# Mutating a minibinder against an adenine methyltransferase

Target, an adenine methyltransferase from Pseudomonadota: MSVHFSSQTDNWATPIEYFNNLSKLFNFTLDPCASASNAKAPKFFTVEQDGLAQCWETEGAVFLNPPYGRGISKWIAKAYQTALDGTPVVCLLPARTDTRWWRDYCSKGIVHFVSGRLKFGGAKYNAPFPCAIVIFANLDARAV

Starting binder, 94 residues: SVLKEIMDEAERLFNKYGVQVSMNPVTRDEEIRAEAERAAELLAKILFFLLQTLLMFTGSEKIVKEVEDAIREKFKKAGVEKEFLKVKRNLEAQ

Structure prediction before any mutation:
């Protein structure tokens, strides 16, 4: 699976810059939607292996950059369930807030919108389409 | 939950300075102290990622430190400051 990202000016973070920053904080041990040439974790599933059919439990975190076409909702639903089961999933997704899968799942995650305007200096980030980092993390805790 | 005040304040501060974020946890039915510590560490990782993003957007170490200190104080009040500091130390060691 290839990376889906936008072009940008020198004043904007790219998806790869976001990945690098996330990697400093999360131990990505599984990439369920990858190829050998683009995998972002030591364990990965290819199209032929079908990551949707696999178990995503992993010692660290899952990095998910799914195909952006038909069927994306299945990937996101599995990411949400994986987080319910205790494994955090960090997703790079299109910011399609008008979709059912956004309302059903992404709205229940920690969402950072990548495609906002750069405020400093008046420069405008002109991406082909807006993206978001969506983190599904089980943060339930008792009061101490 | 014990982490809700941290998440609410983080959402307010990051959005104030232009890092668009919505803070929503994935929900389970049960909470225990060990889960609170695990959840706080995970939340701290997420918040340090957002602090890195804030530095990229503002270019201001002063703003980043101000936000970090406010968030740390909320972790302290929630009894989970150790988890925040653990993540900070791990990030600094890289």
């Amino acid at each position: 699976m290839s990376v889906h990202f936008s072009s940008q000016t020198d004043n904007w973070a790219t998806p790869i810059e976001y990945f690098n920053n996330l990697s400093k904080l999360f131990n990505f041990t599984l990439d369920p939607c990858a190829s050998a040439s683009n995998a972002k974790a030591p364990k990965f599933f290819t199209v032929e292996q079908d990551g949707l059919a696999q178990c995503w439990e992993t010692e660290g975190a899952v990095f998910l950059n799914p195909p952006y076409g038909r069927g994306i909702s299945k990937w996101i639903a599995k990411a949400y369930q994986t987080a319910l089961d205790g494994t955090p999933v960090v997703c790079l997704l299109p910011a399609r807030t008008d979709t059912r899968w956004w309302r059903d799942y992404c709205s229940k995650g920690i969402v950072h919108f990548v495609s906002g305007r750069l405020k400093f200096g008046g420069a405008k980030y002109n991406a082909p389409f807006p993206c978001a980092i969506v983190i599904f993390a089980n943060l339930d805790a008792r009061a101490v | 939950s014990v982490l809700k005040e941290i998440m609410d304040e983080a959402e307010r501060l990051f959005n104030k300075y232009g890092v668009q974020v919505s803070m929503n946890p994935v929900t389970r039915d049960e909470e225990i102290r060990a889960e609170a510590e695990r959840a706080a560490e995970l939340l701290a990782k997420i918040l340090f990622f957002l602090l890195q993003t804030l530095l990229m957007f503002t270019g201001s170490e002063k703003i980043v430190k101000e936000v970090e200190d406010a968030i740390r104080e909320k972790f302290k009040k929630a009894g989970v400051e150790k988890e925040f500091l653990k993540v900070k130390r791990n990030l600094e060691a890289q």

The binder's second helix covers a largely hydrophobic target patch including Tyr18, Leu22, Leu25 and Ile110. A short binder strand pairs with the target's backbone at Val111, and the following loop runs beside the target's C-terminal tail.

All structures and binding outcomes here come from computation, not experiment. Each candidate is built on the reference, the best design so far, and replaces it only by coming out ahead. Residues belong to the binder unless assigned to the target.

## Ala36 to Tyr, Met56 to Gln

Problem: What do added bulk and polarity do on the second helix?

Solution: Predicted binding is greatly reduced. Tyr36 rests against target Ala141, while Gln56 trades methionine's packing against target Ala13 and Tyr18 for a hydrogen bond to target Asn21. Lost hydrophobic contact may matter, but either mutation could be responsible.

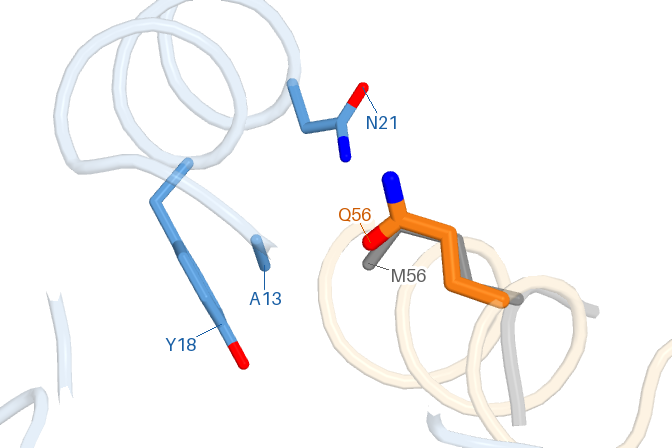
Met56 to Gln, with the old side chain gray, the new one orange, and target Ala13, Tyr18 and Asn21 blue. Each close-up shows one of several predicted models, with close polar atoms joined by dashes; the discussion ignores those that don't recur across predictions.

## Thr27 to Lys, Arg38 to Met, Leu42 to Ile

Problem: How do these mutations near the target's tail fare?

Solution: The candidate comes out far ahead in the prediction and becomes the reference. All three positions lose contact, including Arg38's hydrogen bond to target Asn138. However, Ser1 and Val2 now hydrogen-bond to the tail's backbone, which may explain the combined gain.

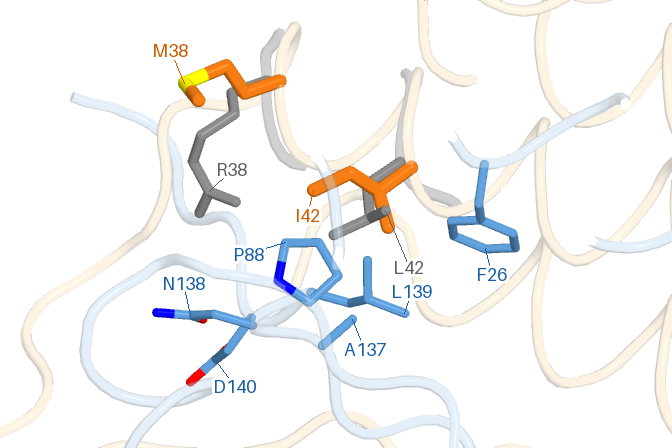
Leu42 to Ile and Arg38 to Met near target Pro88, Ala137, Asn138 and Leu139.

## Asp29 to Lys

Problem: What follows from reversing this loop charge?

Solution: The mutation is expected to reduce affinity. Asp29 has no stable partner, and lysine only grazes target Leu84. Asn24 loses a backbone hydrogen bond to target Gly109, suggesting an indirect effect on the loop.

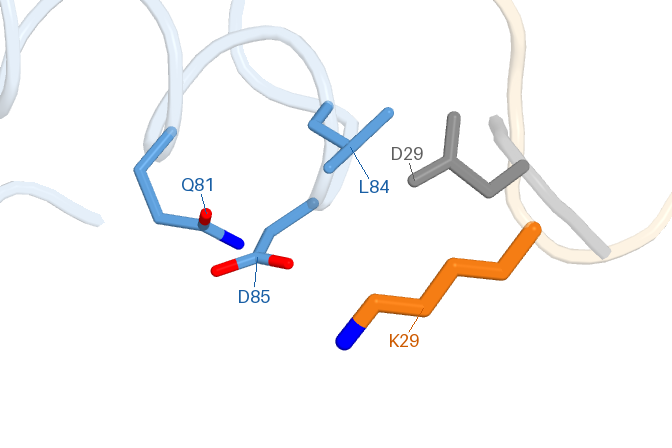
Asp29 to Lys, overlaid on the new pose, with target Gln81, Leu84 and Asp85.

## Gln20 to Trp, Val21 to Tyr, Arg33 to Trp

Problem: Do large aromatic side chains suit these positions?

Solution: This candidate falls behind in the prediction. None of the rings settles against the target, and the binder moves. Gln20's backbone hydrogen bonds to target His112 and Phe113 disappear, as does Arg33's contact with target Val144. The combined bulk may disrupt strand pairing.

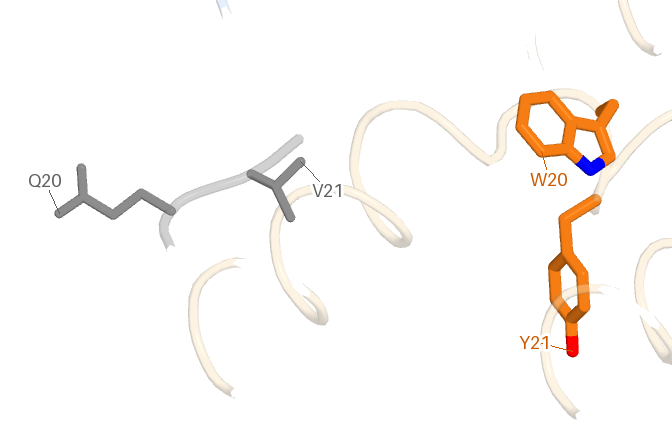
Gln20 to Trp and Val21 to Tyr, overlaid on the new pose, with no target residue near enough to draw.

## Arg28 to Lys, Glu30 to Leu

Problem: How does the loop respond to a smaller base and one less acid?

Solution: Predicted binding is improved, and both mutations carry forward. Unlike the unengaged glutamate, Leu30 lies against target Asn138, Asp140 and Ala141 and pairs its backbone with target Asp140 and Arg142. Asp29 gains a salt bridge to target Arg142. These gains apparently outweigh losing Arg28's salt bridge to target Asp85.

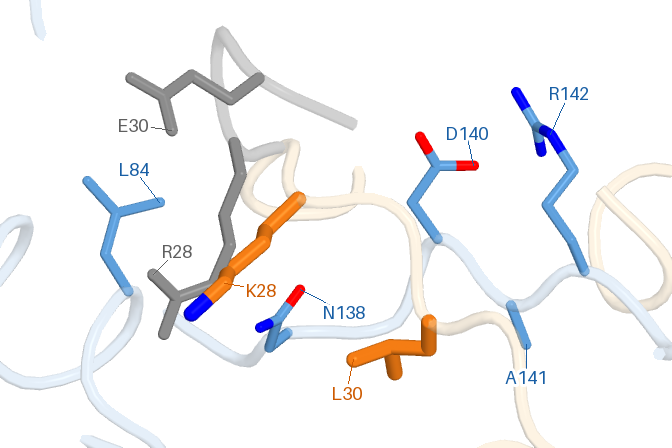
Glu30 to Leu and Arg28 to Lys, overlaid on the new pose, with target Leu84, Asn138, Asp140 and Arg142.

## Gln20 to Gly, Asn24 to Ser, Ile32 to Val

Problem: What happens when three loop side chains shrink?

Solution: Predicted binding is reduced. Gly20 keeps its backbone hydrogen bonds but loses packing against target Phe113. Ser24 lacks asparagine's side-chain hydrogen bond to target Gly109, perhaps through shorter reach. Position 32 stays off the interface.

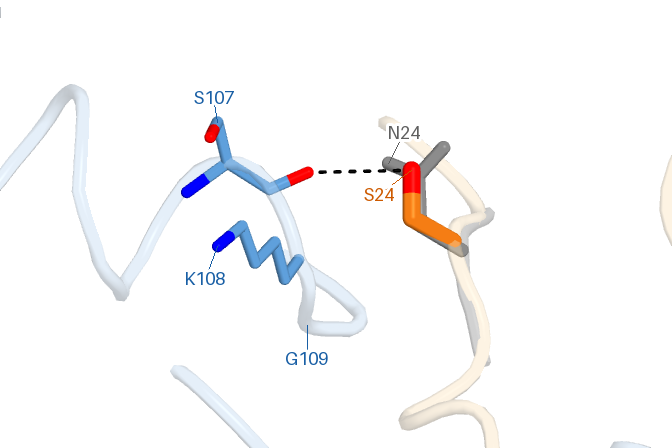
Asn24 to Ser beside target Ser107, Lys108 and Gly109.

## Asn24 to Glu, Lys28 to Arg, Phe57 to Trp

Problem: What happens when these side chains grow?

Solution: Together they are expected to reduce affinity sharply. Arg28 regains its salt bridge to target Asp85, and Trp57 adds contact with target Asn11. Glu24, however, cannot donate asparagine's side-chain hydrogen bonds to the backbone of target Ser107 and Gly109, a plausible cost.

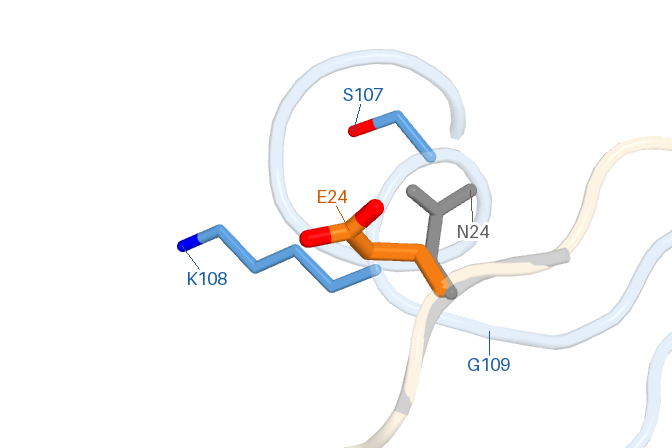
Asn24 to Glu beside target Ser107, Lys108 and Gly109.

## Leu30 to Val, Phe49 to Met, Leu50 to Phe

Problem: Are these hydrophobic residues interchangeable?

Solution: The candidate comes out far behind in the prediction. Val30 loses leucine's packing along the tail, and Met49 loses the ring's contacts with target Tyr18 and Asn21, although Phe50 adds target Ile110. Shape seems to matter beyond hydrophobicity.

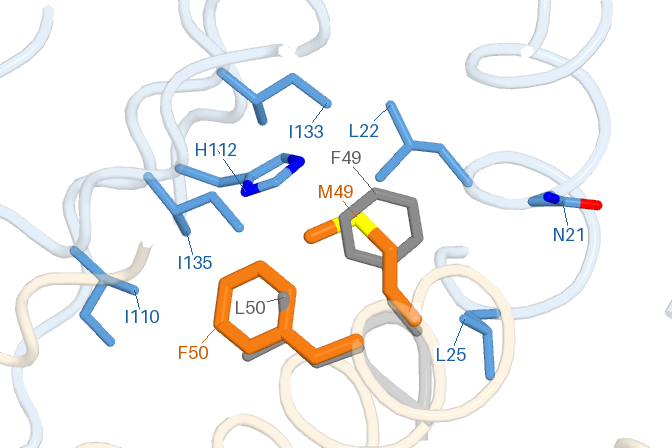
Phe49 to Met and Leu50 to Phe among target Asn21, Leu22, Leu25, Ile110 and His112.

## Asp29 to Lys on the current reference

Problem: How does this reversal fare between Lys28 and Leu30?

Solution: Predicted binding is greatly reduced. Lysine finds no partner, the salt bridge to target Arg142 vanishes, and the binder repositions. That bridge, absent in the earlier test, may explain the larger penalty.

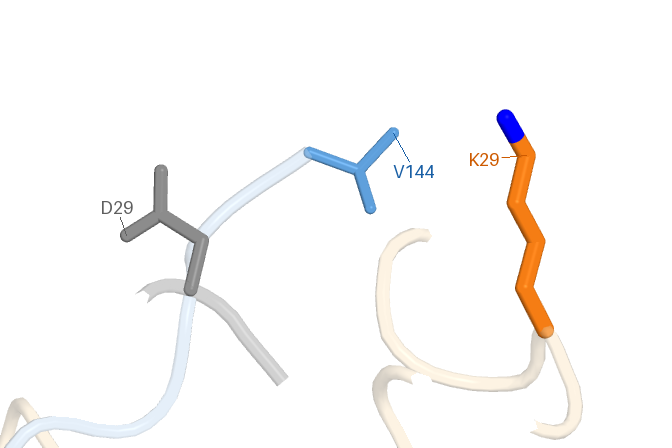
Asp29 to Lys, overlaid on the new pose, with target Val144.

## Ala36 to Tyr

Problem: What does this tyrosine do alone?

Solution: It is expected to reduce affinity. Tyr36 meets target Ala141, which alanine only brushes, but Val2 loses its packing there. The ring may compete with the binder's own N-terminus.

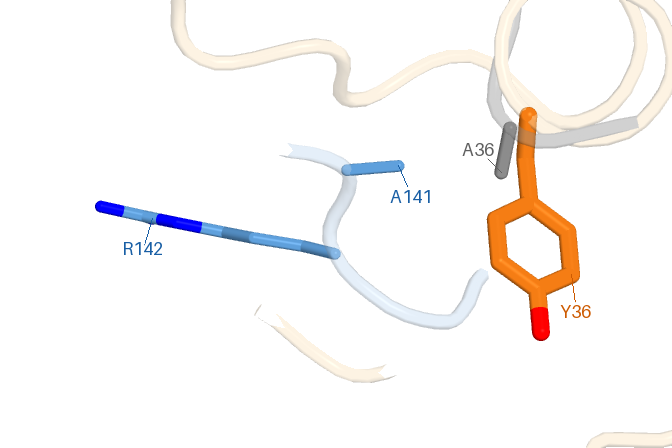
Ala36 to Tyr near target Ala141 and Arg142.

## Pro25 to Ser

Problem: What comes of exchanging a rigid ring for a small polar residue?

Solution: Serine is expected to enhance affinity and joins the reference. Proline only rests against target Leu139 and Asp140, whereas serine hydrogen-bonds to their backbone and that of target Ala137. Val26 also gains a backbone bond to target Lys108. A hydroxyl appears well suited to the tail's exposed peptide groups.

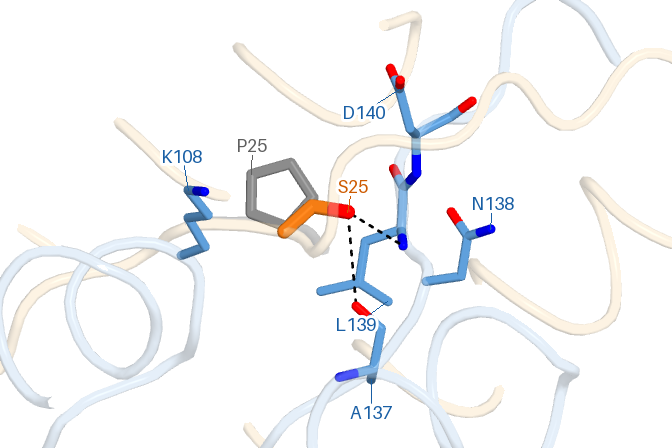
Pro25 to Ser with target Lys108, Ala137, Leu139 and Asp140.

## Leu30 to Met, Arg33 to Ser

Problem: How do a flexible methionine and a short serine fare along the tail?

Solution: Predicted binding is essentially unchanged, so the reference stays. Met30 loses leucine's contacts, and position 33 switches from target Val144 to Arg142. Ala34 takes up contacts with target Asn138 and Asp140, possibly compensating.

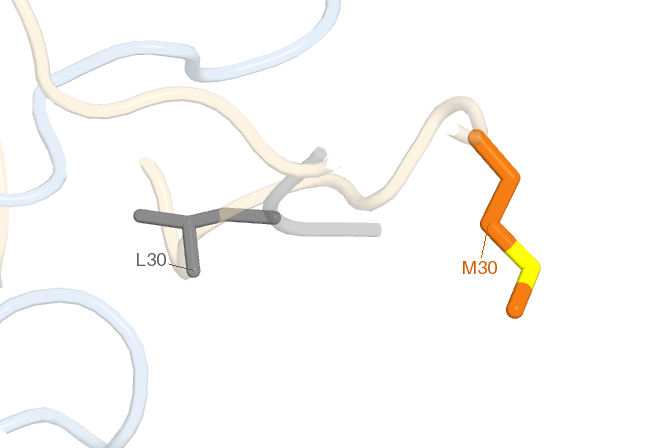
Leu30 to Met, overlaid on the new pose, with no target residue within drawing range.

## Val2 to Ile, Val26 to Ala

Problem: What if one valine grows and another shrinks?

Solution: The candidate comes out about level in the prediction and is not kept. Ile2 preserves valine's contacts. Ala26 touches less of the target but retains backbone hydrogen bonds to target Lys108 and Ala137, which may matter more.

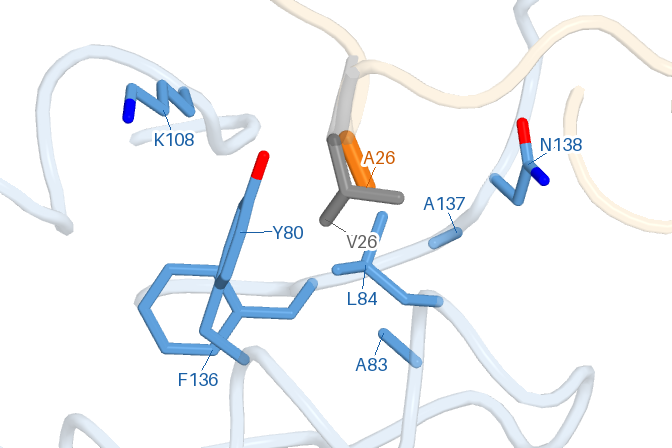
Val26 to Ala among target Tyr80, Leu84, Lys108 and Ala137.

## Val2 to Glu, Val26 to Pro

Problem: What if those valines become an acid and a proline?

Solution: Predicted binding is reduced. Glu2 loses the backbone bond and packing with target Ala141. Pro26 still touches target Tyr80 and Leu84 but loses its backbone pairing, consistent with proline's constrained ring and missing amide hydrogen.

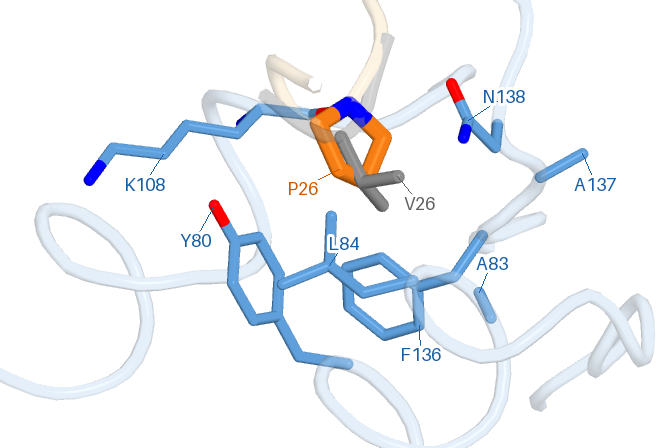
Val26 to Pro among target Tyr80, Leu84, Lys108 and Ala137.

## Arg33 to Pro

Problem: How does proline fare early in the second helix?

Solution: Predicted binding hardly changes, and arginine stays. Both residues contact target Val144, and helices often tolerate proline in their first turn.

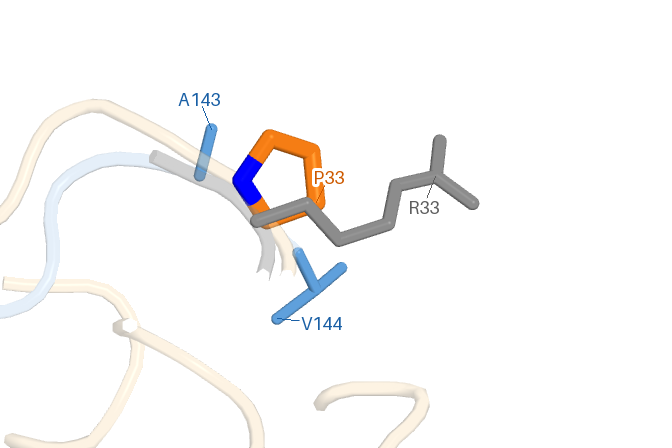
Arg33 to Pro beside target Ala143 and Val144.

## Lys28 to Met, Leu50 to Gln

Problem: What results from a less polar loop and a more polar helix?

Solution: The pair lands far behind in the prediction. Met28 loses lysine's packing against target Leu84 and its backbone bond to target Asn138. Gln50 only skims target His112, which leucine covers. Either loss could contribute.

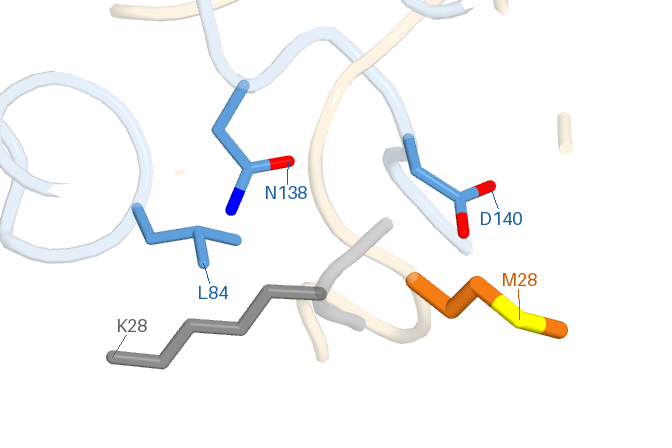
Lys28 to Met near target Leu84, Asn138 and Asp140.

## Val21 to Ile, Val26 to Thr, Ile46 to Phe

Problem: What do two larger hydrophobic residues and a hydroxyl bring?

Solution: Predicted binding is sharply reduced. Ile21 gains packing against target His112, and Thr26 adds hydrogen bonds to target Lys108 and Ala137. Meanwhile Ser25 loses its bond to target Ala137, and position 46 loses target Phe26. These mixed changes do not readily explain so large a drop.

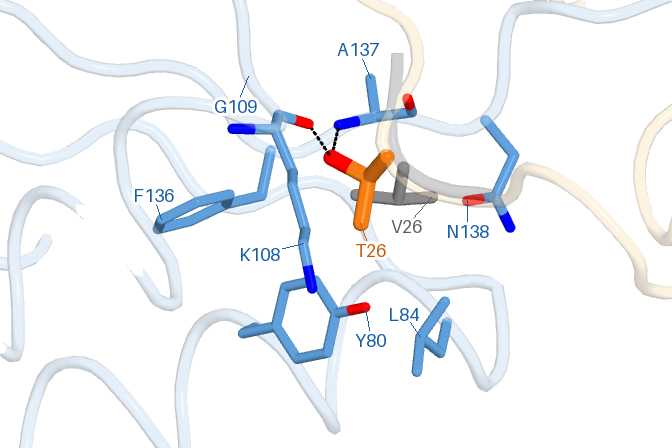
Val26 to Thr among target Tyr80, Leu84, Lys108 and Ala137.

## Lys28 to Glu

Problem: Does a negative charge suit position 28?

Solution: Glutamate comes out behind in the prediction. Lysine's contacts with target Leu84 and Asn138 disappear, perhaps because target Asp85 and Asp140 repel the acid.

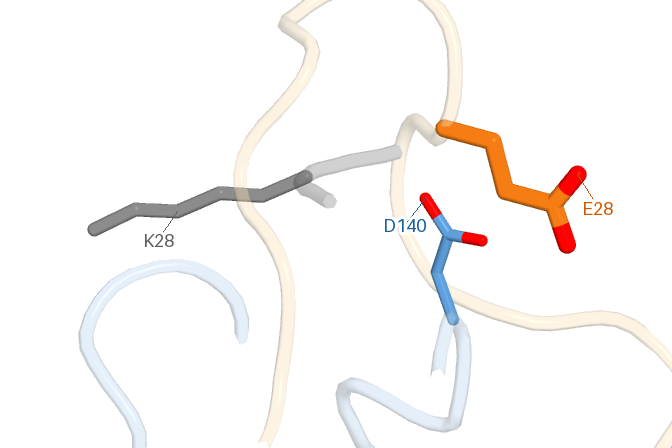
Lys28 to Glu, overlaid on the new pose, with target Asp140.

## What this target wants

The best design is the Pro25 to Ser candidate, which also carries Lys27, Lys28, Leu30, Met38 and Ile42. It comes out far ahead of the start in the prediction, with a confidently modelled interface.

Final binder: SVLKEIMDEAERLFNKYGVQVSMNSVKKDLEIRAEAEMAAEILAKILFFLLQTLLMFTGSEKIVKEVEDAIREKFKKAGVEKEFLKVKRNLEAQ

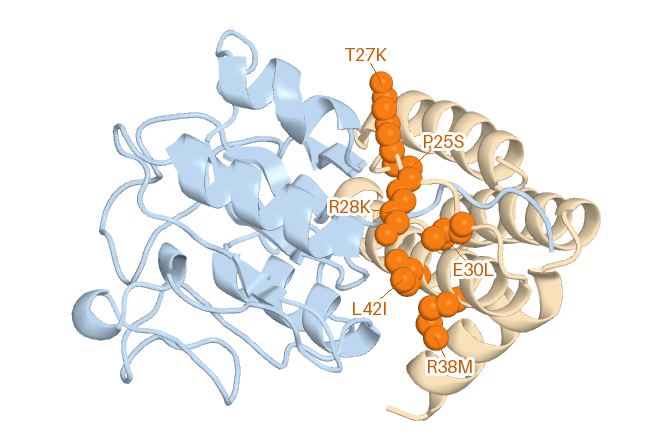
The final complex, with the target pale blue, the binder pale orange and the mutated side chains as orange spheres.

The predictions favor a hydrophobic helix face, with Ile46, Phe49, Leu50 and Met56, beside backbone pairing at positions 20 and 22. Those helix residues are only mutated in combinations, so their individual importance is uncertain.

They also favor holding the target's tail with the N-terminus and a loop offering hydrogen-bond donors at 24 and 25, a small nonpolar residue at 26, lysine at 28 and aspartate at 29. Leucine fits at 30, while 33 is tolerant. They disfavor charge reversal at 28 or 29 and tyrosine at 36. With less certainty, they argue against aromatic bulk at 20 and 21, proline at 26 and polar replacements on the hydrophobic face.